Researcher: The target is ribonuclease VapC from the TACK group.

Target sequence: MKISLVLDASAVAKWFVEEDESEEMRRIRDLHINGMVIIYIPSLLFVELSNALRYIGGLTPTDVINAIEALKILHLKVVSDLEVLDRAIEIAFNHSITVYDAVYVALARTTGSKLITYDKELLSKFSNIAGKASQIIKELSYTL

Starting minibinder: MSEEEERKRARRESFKALIKMLATKMKSNLSEIEELLENGSEEDLEEIRELLKDVLEILKAMWRIVREELRAER

Here is the predicted structure of the unmutated complex.
């Protein structure tokens, strides 16, 4: 039985810029590369990651384009935002979050995945499925 | 550290992370090819071909990124 994860832009950005928990995120990446976990992302992630990398600073447009190319090469499972949009809208209204953030929550619920995020609001409001990489790795060690 | 030096450091760290990620994926593909060859099945040739296509794409991306970085450092 294979464990599945959803990542948002705050998590994926740590693969491309050295920040707190980048080591843990690299462990998540390597689990995917070795076939130990399934990683789902919504198509929205590509846009949000591009924006996140733009605001971290120091990177050129080419650096961001190259990061997006590398992300595509990892062959994560990309799910169309439209496939989860109805559920995302309901979540956004019910929990007073943006539809953008709710897409990640909806995808995690639909796929039975844990959500890795560093967004404080998501961590607070969806603590039953959302966590930082360090938290999720610890949970995976009890299951794997 | 000046703002310019911080920007250069950020770009260098991003470059390293990117190349390491691509290299890790390439090594994984090459290891999978070795495992398939040990099995000796003709069914696996198409899968090996697909893994090699990925390796070629990764190599092209790494080559371009390194070339871009060398140009930027001049």
């Amino acid at each position: 039985m294979k464990i599945s994860l959803v990542l948002d832009a705050s998590a994926v950005a740590k693969w491309f810029v050295e920040e707190d928990e980048s080591e843990e995120m690299r462990r998540i990446r390597d689990l995917h590369i070795n076939g130990m976990v399934i990683i789902y992302i919504p198509s929205l992630l590509f846009v949000e990651l591009s924006n996140a990398l733009r605001y971290i600073g120091g990177l050129t447009p080419t650096d961001v384009i190259n990061a997006i190319e590398a992300l595509k090469i990892l062959h994560l499972k990309v799910v169309s935002d439209l496939e989860v949009l109805d559920r995302a809208i309901e979540i956004a209204f019910n929990h007073s979050i943006t539809v953008y953030d709710a897409v990640y929550v909806a995808l995690a619920r639909t796929t039975g995945s844990k959500l890795i995020t560093y967004d404080k609001e998501l961590l607070s409001k969806f603590s039953n499925i959302a966590g930082k990489a360090s938290q999720i790795i610890k949970e995976l060690s009890y299951t794997l | 550290m000046s703002e310019e030096e911080e920007r250069k450091r950020a770009r260098r760290e991003s470059f390293k992370a990117l190349i390491k990620m691509l290299a890790t994926k390439m090594k994984s593909n090459l290891s999978e090819i070795e495992e398939l060859l040990e099995n000796g099945s003709e069914e696996d040739l198409e899968e090996i071909r697909e893994l090699l296509k990925d390796v070629l794409e990764i190599l092209k991306a790494m080559w371009r990124i390194v070339r871009e970085e060398l140009r930027a450092e001049r």

All structures here are computer models, and the effects on binding are predicted from them, not measured.

What happens if the binder takes lysine 25 to glutamine, isoleucine 58 to glutamine and glutamate 68 to isoleucine?

Modeller: A large predicted loss, so the starting design stays. Originally, binder Ile58 rests against target Ile73, Lys25 grazes that area, and Glu68 hydrogen-bonds to target Asn66. The variant cannot be placed reliably. Making a hydrophobic contact polar while removing a hydrogen bond plausibly accounts for that.

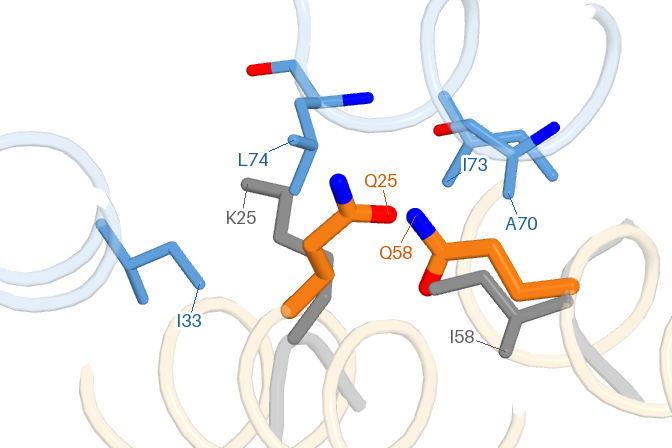
Lysine 25 to glutamine and isoleucine 58 to glutamine are overlaid on the earlier pose near target Ile33 and Ile73, with old side chains gray, new ones orange and target residues blue. The close-ups each come from a single predicted structure, whose polar contacts are dashed; a bond that most other predictions lack is treated as absent in the text.

Researcher: What about arginine 11 to asparagine, serine 14 to tryptophan and leucine 22 to tyrosine?

Modeller: That is expected to hurt badly. In the starting binder, Arg11 forms a salt bridge with target Asp63, Ser14 brushes target Phe16 and Leu59, and Leu22 sits against target Ala70 and Ile73. No dependable arrangement emerges afterward. The missing charge or the bulky rings could be responsible.

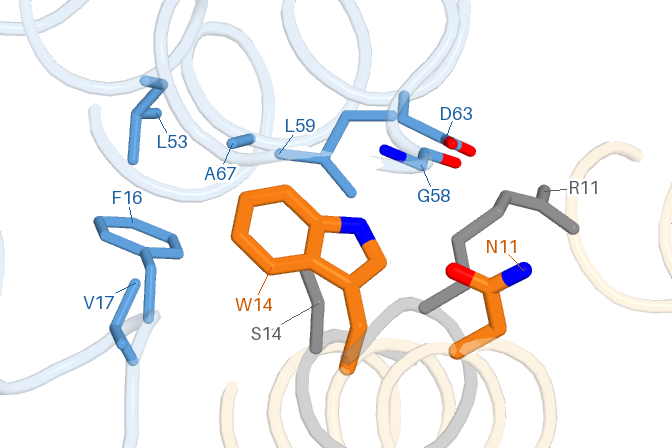
Serine 14 to tryptophan and arginine 11 to asparagine are shown near target Phe16, Leu59 and Asp63.

Researcher: And methionine 21 to arginine with glutamate 68 to isoleucine?

Modeller: Again the predicted loss is large. Binder Met21 lies among target Trp15, Phe16, Arg29 and Leu74. Arginine would bring charge into a mostly hydrophobic patch, beside another positive side chain. That seems unfavorable, but the variant's position is uncertain, and isoleucine also cannot keep the hydrogen bond to target Asn66.

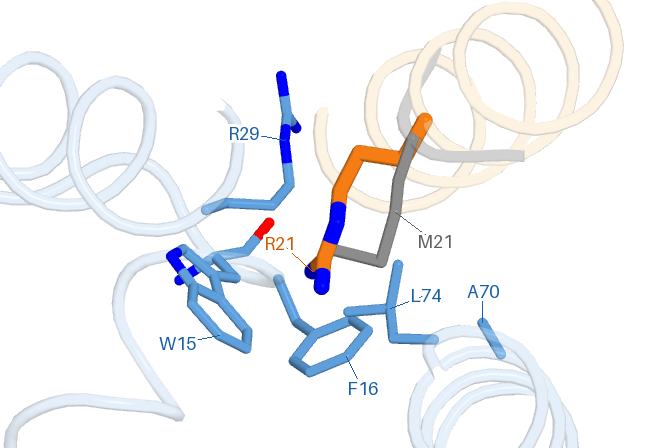
Methionine 21 to arginine is overlaid on the earlier pose among target Trp15, Phe16, Arg29 and Leu74.

Researcher: How do alanine 10 to isoleucine and leucine 22 to tryptophan fare?

Modeller: They are expected to hurt. Binder Ala10 skims the target loop from Gly57 to Leu59, while Leu22 meets the target helix at Ala70 and Ile73. Larger side chains may fit poorly at either site, though there is no trustworthy pose to confirm it.

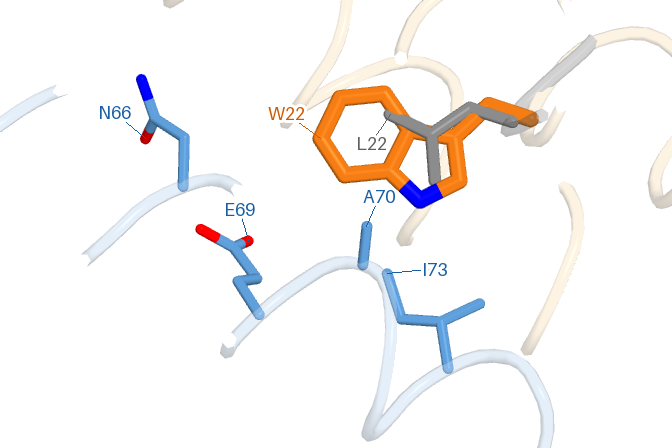
Leucine 22 to tryptophan is shown beside target Asn66, Glu69, Ala70 and Ile73.

Researcher: What of leucine 22 to phenylalanine with arginine 64 to asparagine?

Modeller: A predicted loss, leaving the starting design in place. Binder Arg64 hydrogen-bonds to target Asn66 and pairs with target Glu69, and asparagine lacks its reach and charge. The new contacts are uncertain. Tyrosine, tryptophan and phenylalanine at binder position 22 all accompany losses, suggesting that rings fit poorly there, though none appears alone.

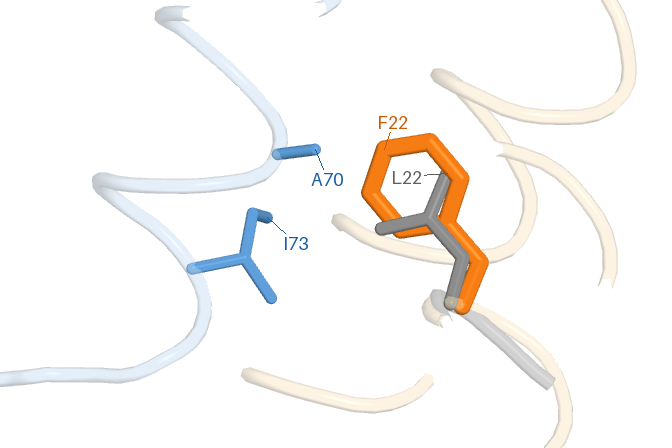
Leucine 22 to phenylalanine is shown with target Ala70 and Ile73.

Researcher: And arginine 7 to lysine with alanine 61 to leucine?

Modeller: This pair is expected to help, and both carry forward. On the binder's second helix, Ala61 hardly reaches the target, whereas Leu61 settles against target Asn66, Glu69 and Ala70. Binder Lys7 keeps arginine's contact with target Gly58 and adds Gly57. Leucine probably fills spare room between the helices, though lysine may share the credit.

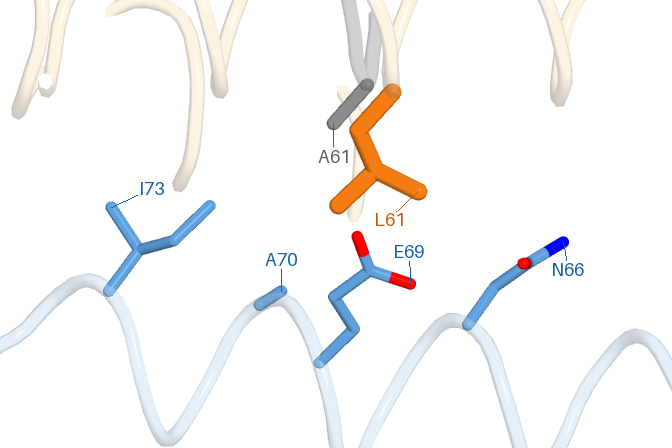
Alanine 61 to leucine is shown with target Asn66, Glu69, Ala70 and Ile73.

Researcher: From there, what about lysine 20 to aspartate, threonine 24 to glutamate and aspartate 54 to glutamate?

Modeller: A predicted gain, making this the best design so far. Binder Lys20 has no stable partner on the target, but Asp20 forms a salt bridge with target Arg29. The longer Glu54 keeps the hydrogen bond to target His75 and also reaches Ile73. Binder Glu24 lies against target Ile33 and Asp30, and any repulsion from that aspartate is apparently outweighed.

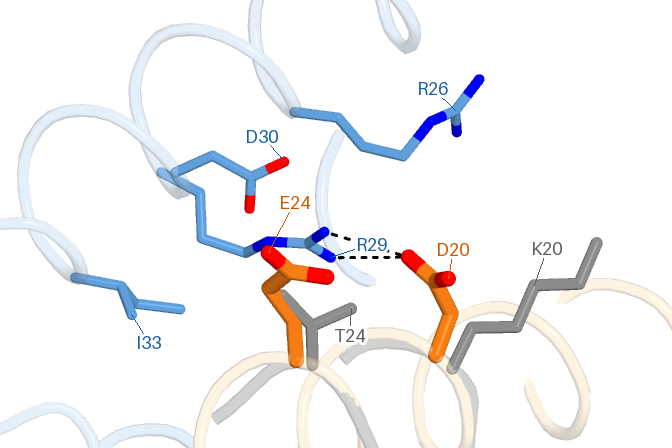
Threonine 24 to glutamate and lysine 20 to aspartate are shown near target Arg29, Asp30 and Ile33.

Researcher: How about aspartate 20 to tyrosine and isoleucine 65 to leucine?

Modeller: Together they are expected to hurt, so neither stays. Binder Tyr20 gives up the salt bridge to target Arg29 and finds no lasting replacement, while Leu65 touches target Asn66 just as isoleucine does. The lost charge pair is the likelier cause, although contacts elsewhere also slip.

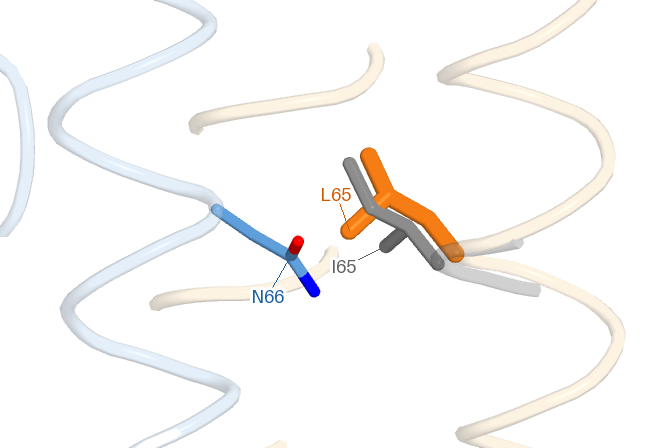
Isoleucine 65 to leucine is shown beside target Asn66.

Researcher: What comes of glutamate 13 to aspartate, leucine 18 to tyrosine and leucine 61 to isoleucine?

Modeller: A large predicted loss. Binder Tyr18 gains a hydrogen bond to the backbone of target Asp63 but loses leucine's contact with Ala70. Binder Ile61 shifts from target Asn66 and Ala70 toward Ile73, and the shorter Asp13 scarcely reaches target Glu18. A new hydrogen bond seemingly cannot repay the disturbed packing.

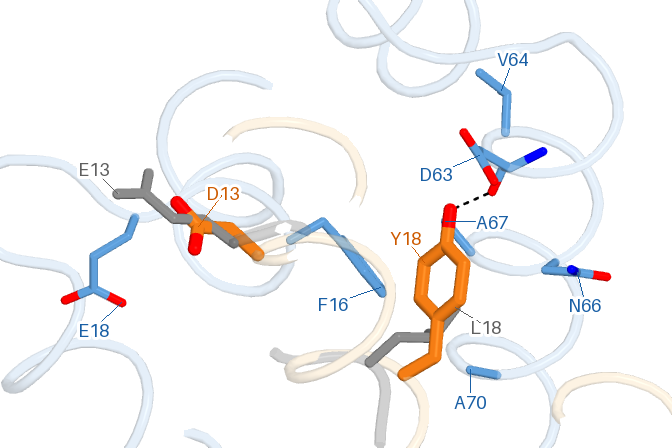
Leucine 18 to tyrosine and glutamate 13 to aspartate are shown near target Phe16, Glu18, Asp63 and Ala70.

Researcher: And aspartate 20 to serine with glutamate 54 to lysine?

Modeller: That is expected to hurt. Binder Ser20 only grazes target Arg29, without a salt bridge. Binder Lys54 loses the hydrogen bond to target His75 and the contact with Ile73. Both acids look useful, though their contributions cannot be separated here.

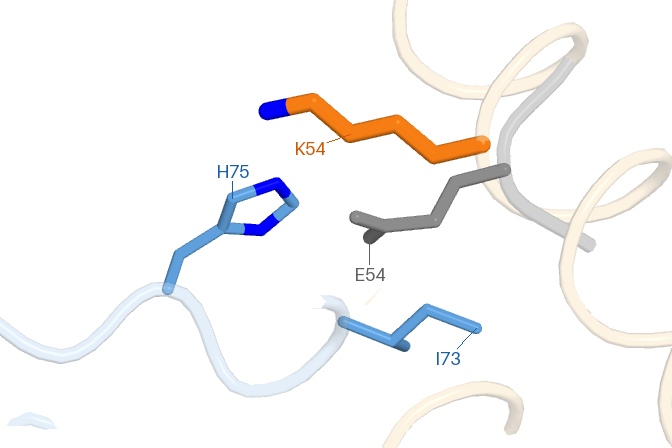
Glutamate 54 to lysine is shown with target Ile73 and His75.

Researcher: What about alanine 17 to glycine, leucine 18 to phenylalanine and glutamate 57 to tryptophan?

Modeller: The predicted loss is large. Beforehand, binder Ala17 and Leu18 both press on target Phe16, and binder Glu57 touches target Ile73. The variant has no convincing placement. Glycine removes a methyl group and tends to loosen helices, while the added rings may crowd the interface.

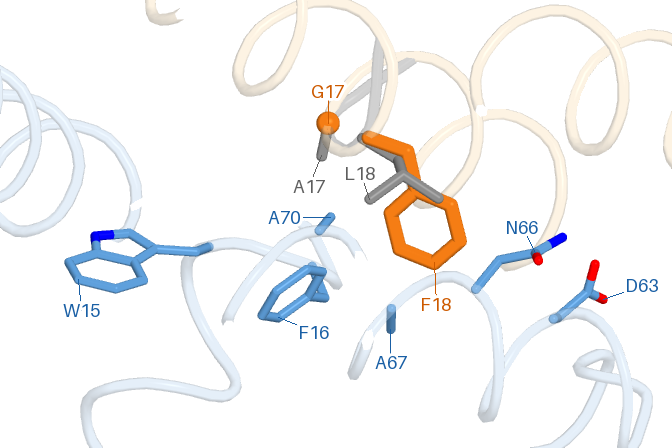
Leucine 18 to phenylalanine and alanine 17 to glycine are shown near target Phe16, Asn66 and Ala70.

Researcher: How do alanine 17 to serine, glutamate 24 to tyrosine and serine 28 to tryptophan do?

Modeller: Essentially no change is predicted, and they are not kept. Binder Ser17 still meets target Phe16. Tyr24 removes the like-charge pairing with target Asp30 and hydrogen-bonds to target Asn34, while Trp28 covers target Ile33 and Asn34. Some contacts with target Ala70 and Ile73 disappear, perhaps cancelling those additions.

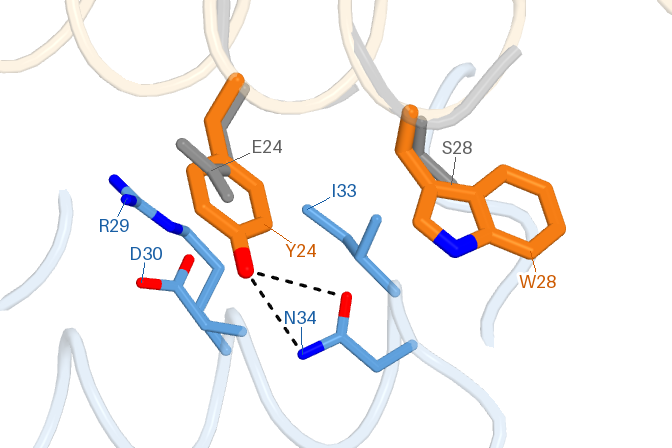
Glutamate 24 to tyrosine and serine 28 to tryptophan are shown near target Asp30, Ile33 and Asn34.

Researcher: And glutamate 13 to aspartate, alanine 17 to glycine and lysine 25 to glutamate?

Modeller: These are expected to hurt. Binder Asp13 retains target Glu18, but Gly17 loses target Phe16. Binder Lys25 spans target Ile33, Ile73 and Leu74 in the best design so far, whereas Glu25 keeps only Leu74. Thinner hydrophobic coverage is a reasonable explanation, since lysine's long carbon chain can pack despite its charged tip.

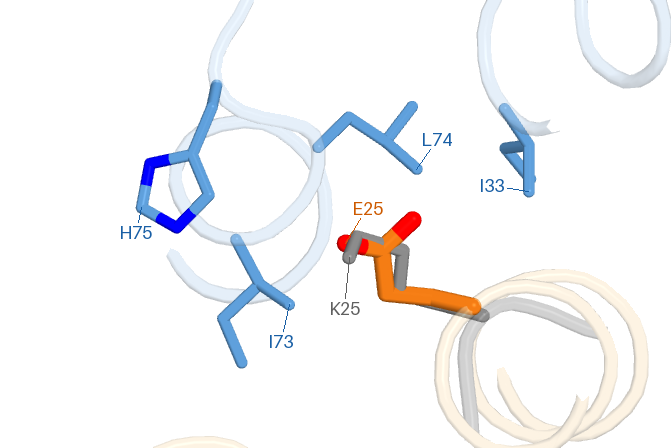
Lysine 25 to glutamate is shown with target Ile33, Ile73 and Leu74.

Researcher: What of glutamate 54 to serine and leucine 61 to threonine?

Modeller: They bring a predicted loss. Binder Ser54 no longer hydrogen-bonds to target His75. Binder Thr61 gains a hydrogen bond to target Glu69 and touches Ile73, but leaves Asn66 and Ala70. Both positions seem to benefit from longer reach.

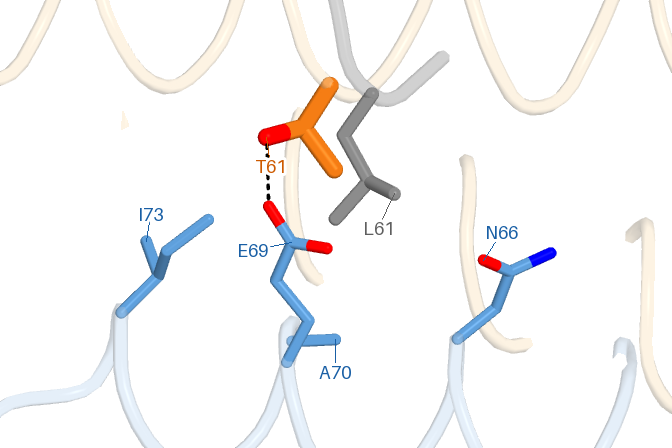
Leucine 61 to threonine is shown with target Asn66, Glu69, Ala70 and Ile73.

Researcher: How about glutamate 43 to proline and arginine 49 to valine?

Modeller: The prediction is about level, so neither is adopted. Both positions lie on the binder's second helix and make no sustained target contact before or after, which probably explains the indifference.

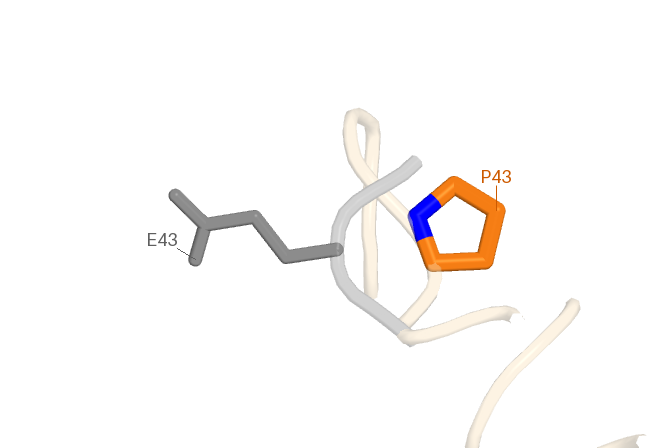
Glutamate 43 to proline is shown with the old binder overlaid on the new pose and no target residue close enough to draw.

Researcher: And alanine 10 to asparagine, serine 14 to leucine and methionine 21 to isoleucine?

Modeller: This variant is expected to help and becomes the best design so far. Binder Asn10 reaches target Ile56 and hydrogen-bonds to the backbone of Gly57. Binder Leu14 trades serine's hydrogen bond to the target Phe16 backbone for packing against Phe16, Leu59 and Asp63. Binder Ile21 retains target Phe16, Arg29 and Leu74 but releases Trp15 and Ala70. The gain may therefore come from positions 10 and 14, though no substitution is isolated.

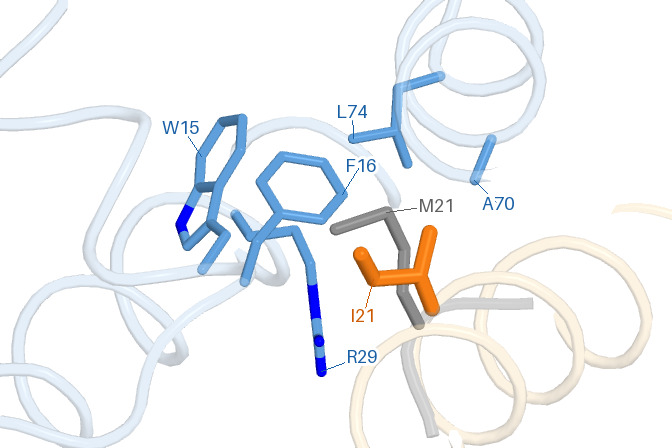
Methionine 21 to isoleucine is shown among target Trp15, Phe16, Arg29 and Leu74.

Researcher: From there, what about arginine 11 to valine, arginine 64 to lysine and glutamate 68 to serine?

Modeller: No appreciable change is expected, and they are left out. Binder Val11 loses the salt bridge to target Asp63, while Lys64 preserves arginine's bonds to target Asn66 and Glu69. Binder Ser68 gives up a hydrogen bond to target Asn66 but also removes a negative charge near Asp63, so the effects may offset.

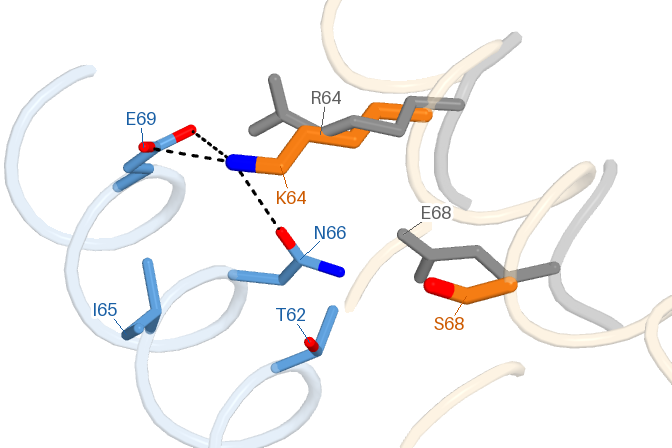
Arginine 64 to lysine and glutamate 68 to serine are shown near target Thr62, Asn66 and Glu69.

Researcher: What about arginine 11 to valine, glutamate 46 to alanine and lysine 53 to glutamate?

Modeller: Predicted binding holds about steady, and these are not kept either. Binder positions 46 and 53 stay clear of lasting target contact. Val11 still touches target Gly58, and binder Arg74 takes over the salt bridge with target Asp63, possibly compensating for the missing Arg11.

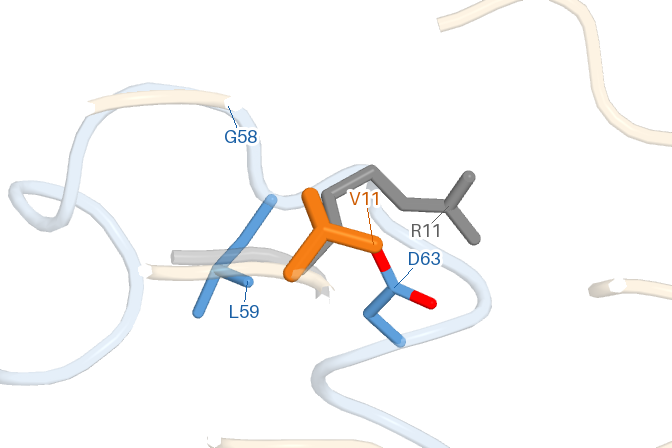
Arginine 11 to valine is shown with target Gly58, Leu59 and Asp63.

Researcher: Which design is best overall?

Modeller: The one combining arginine 7 to lysine, alanine 10 to asparagine, serine 14 to leucine, lysine 20 to aspartate, methionine 21 to isoleucine, threonine 24 to glutamate, aspartate 54 to glutamate and alanine 61 to leucine. It shows a large predicted gain over the start, with a confidently modelled interface.

Its sequence: MSEEEEKKRNRRELFKALIDILAEKMKSNLSEIEELLENGSEEDLEEIRELLKEVLEILKLMWRIVREELRAER

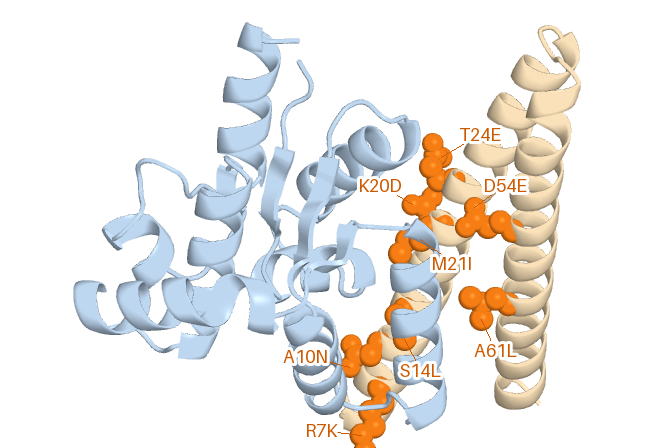
The whole final complex is shown with the target pale blue, the binder pale orange and side chains that differ from the start as orange spheres.

Researcher: So what does this target want from a binder?

Modeller: The predictions favor a center of aliphatic side chains, though grouped substitutions make each position's preference an inference. Binder Leu14, Ala17, Leu18 and Ile21 gather around target Phe16. Binder Leu22, Ile58, Leu61 and Ile65 line the target helix from Asn66 to Ile73, and the long Lys25 stretches across target Ile33 and Ile73.

Around that center, they favor matched polar partners: aspartate at binder position 20 for target Arg29, glutamate at 54 for target His75, arginine or lysine at 64 for target Asn66 and Glu69, and asparagine at 10 for the target Gly57 backbone. Binder Arg11 appears replaceable.

They argue against aromatic rings at binder positions 18 and 22, glycine at 17, positive charge at 21, isoleucine or threonine at 61, and removing the acids at 20 and 54. Extra hydrogen bonds or rim contacts bring no predicted gain in the variants with Tyr18, Thr61 or Trp28, each of which also gives up central packing.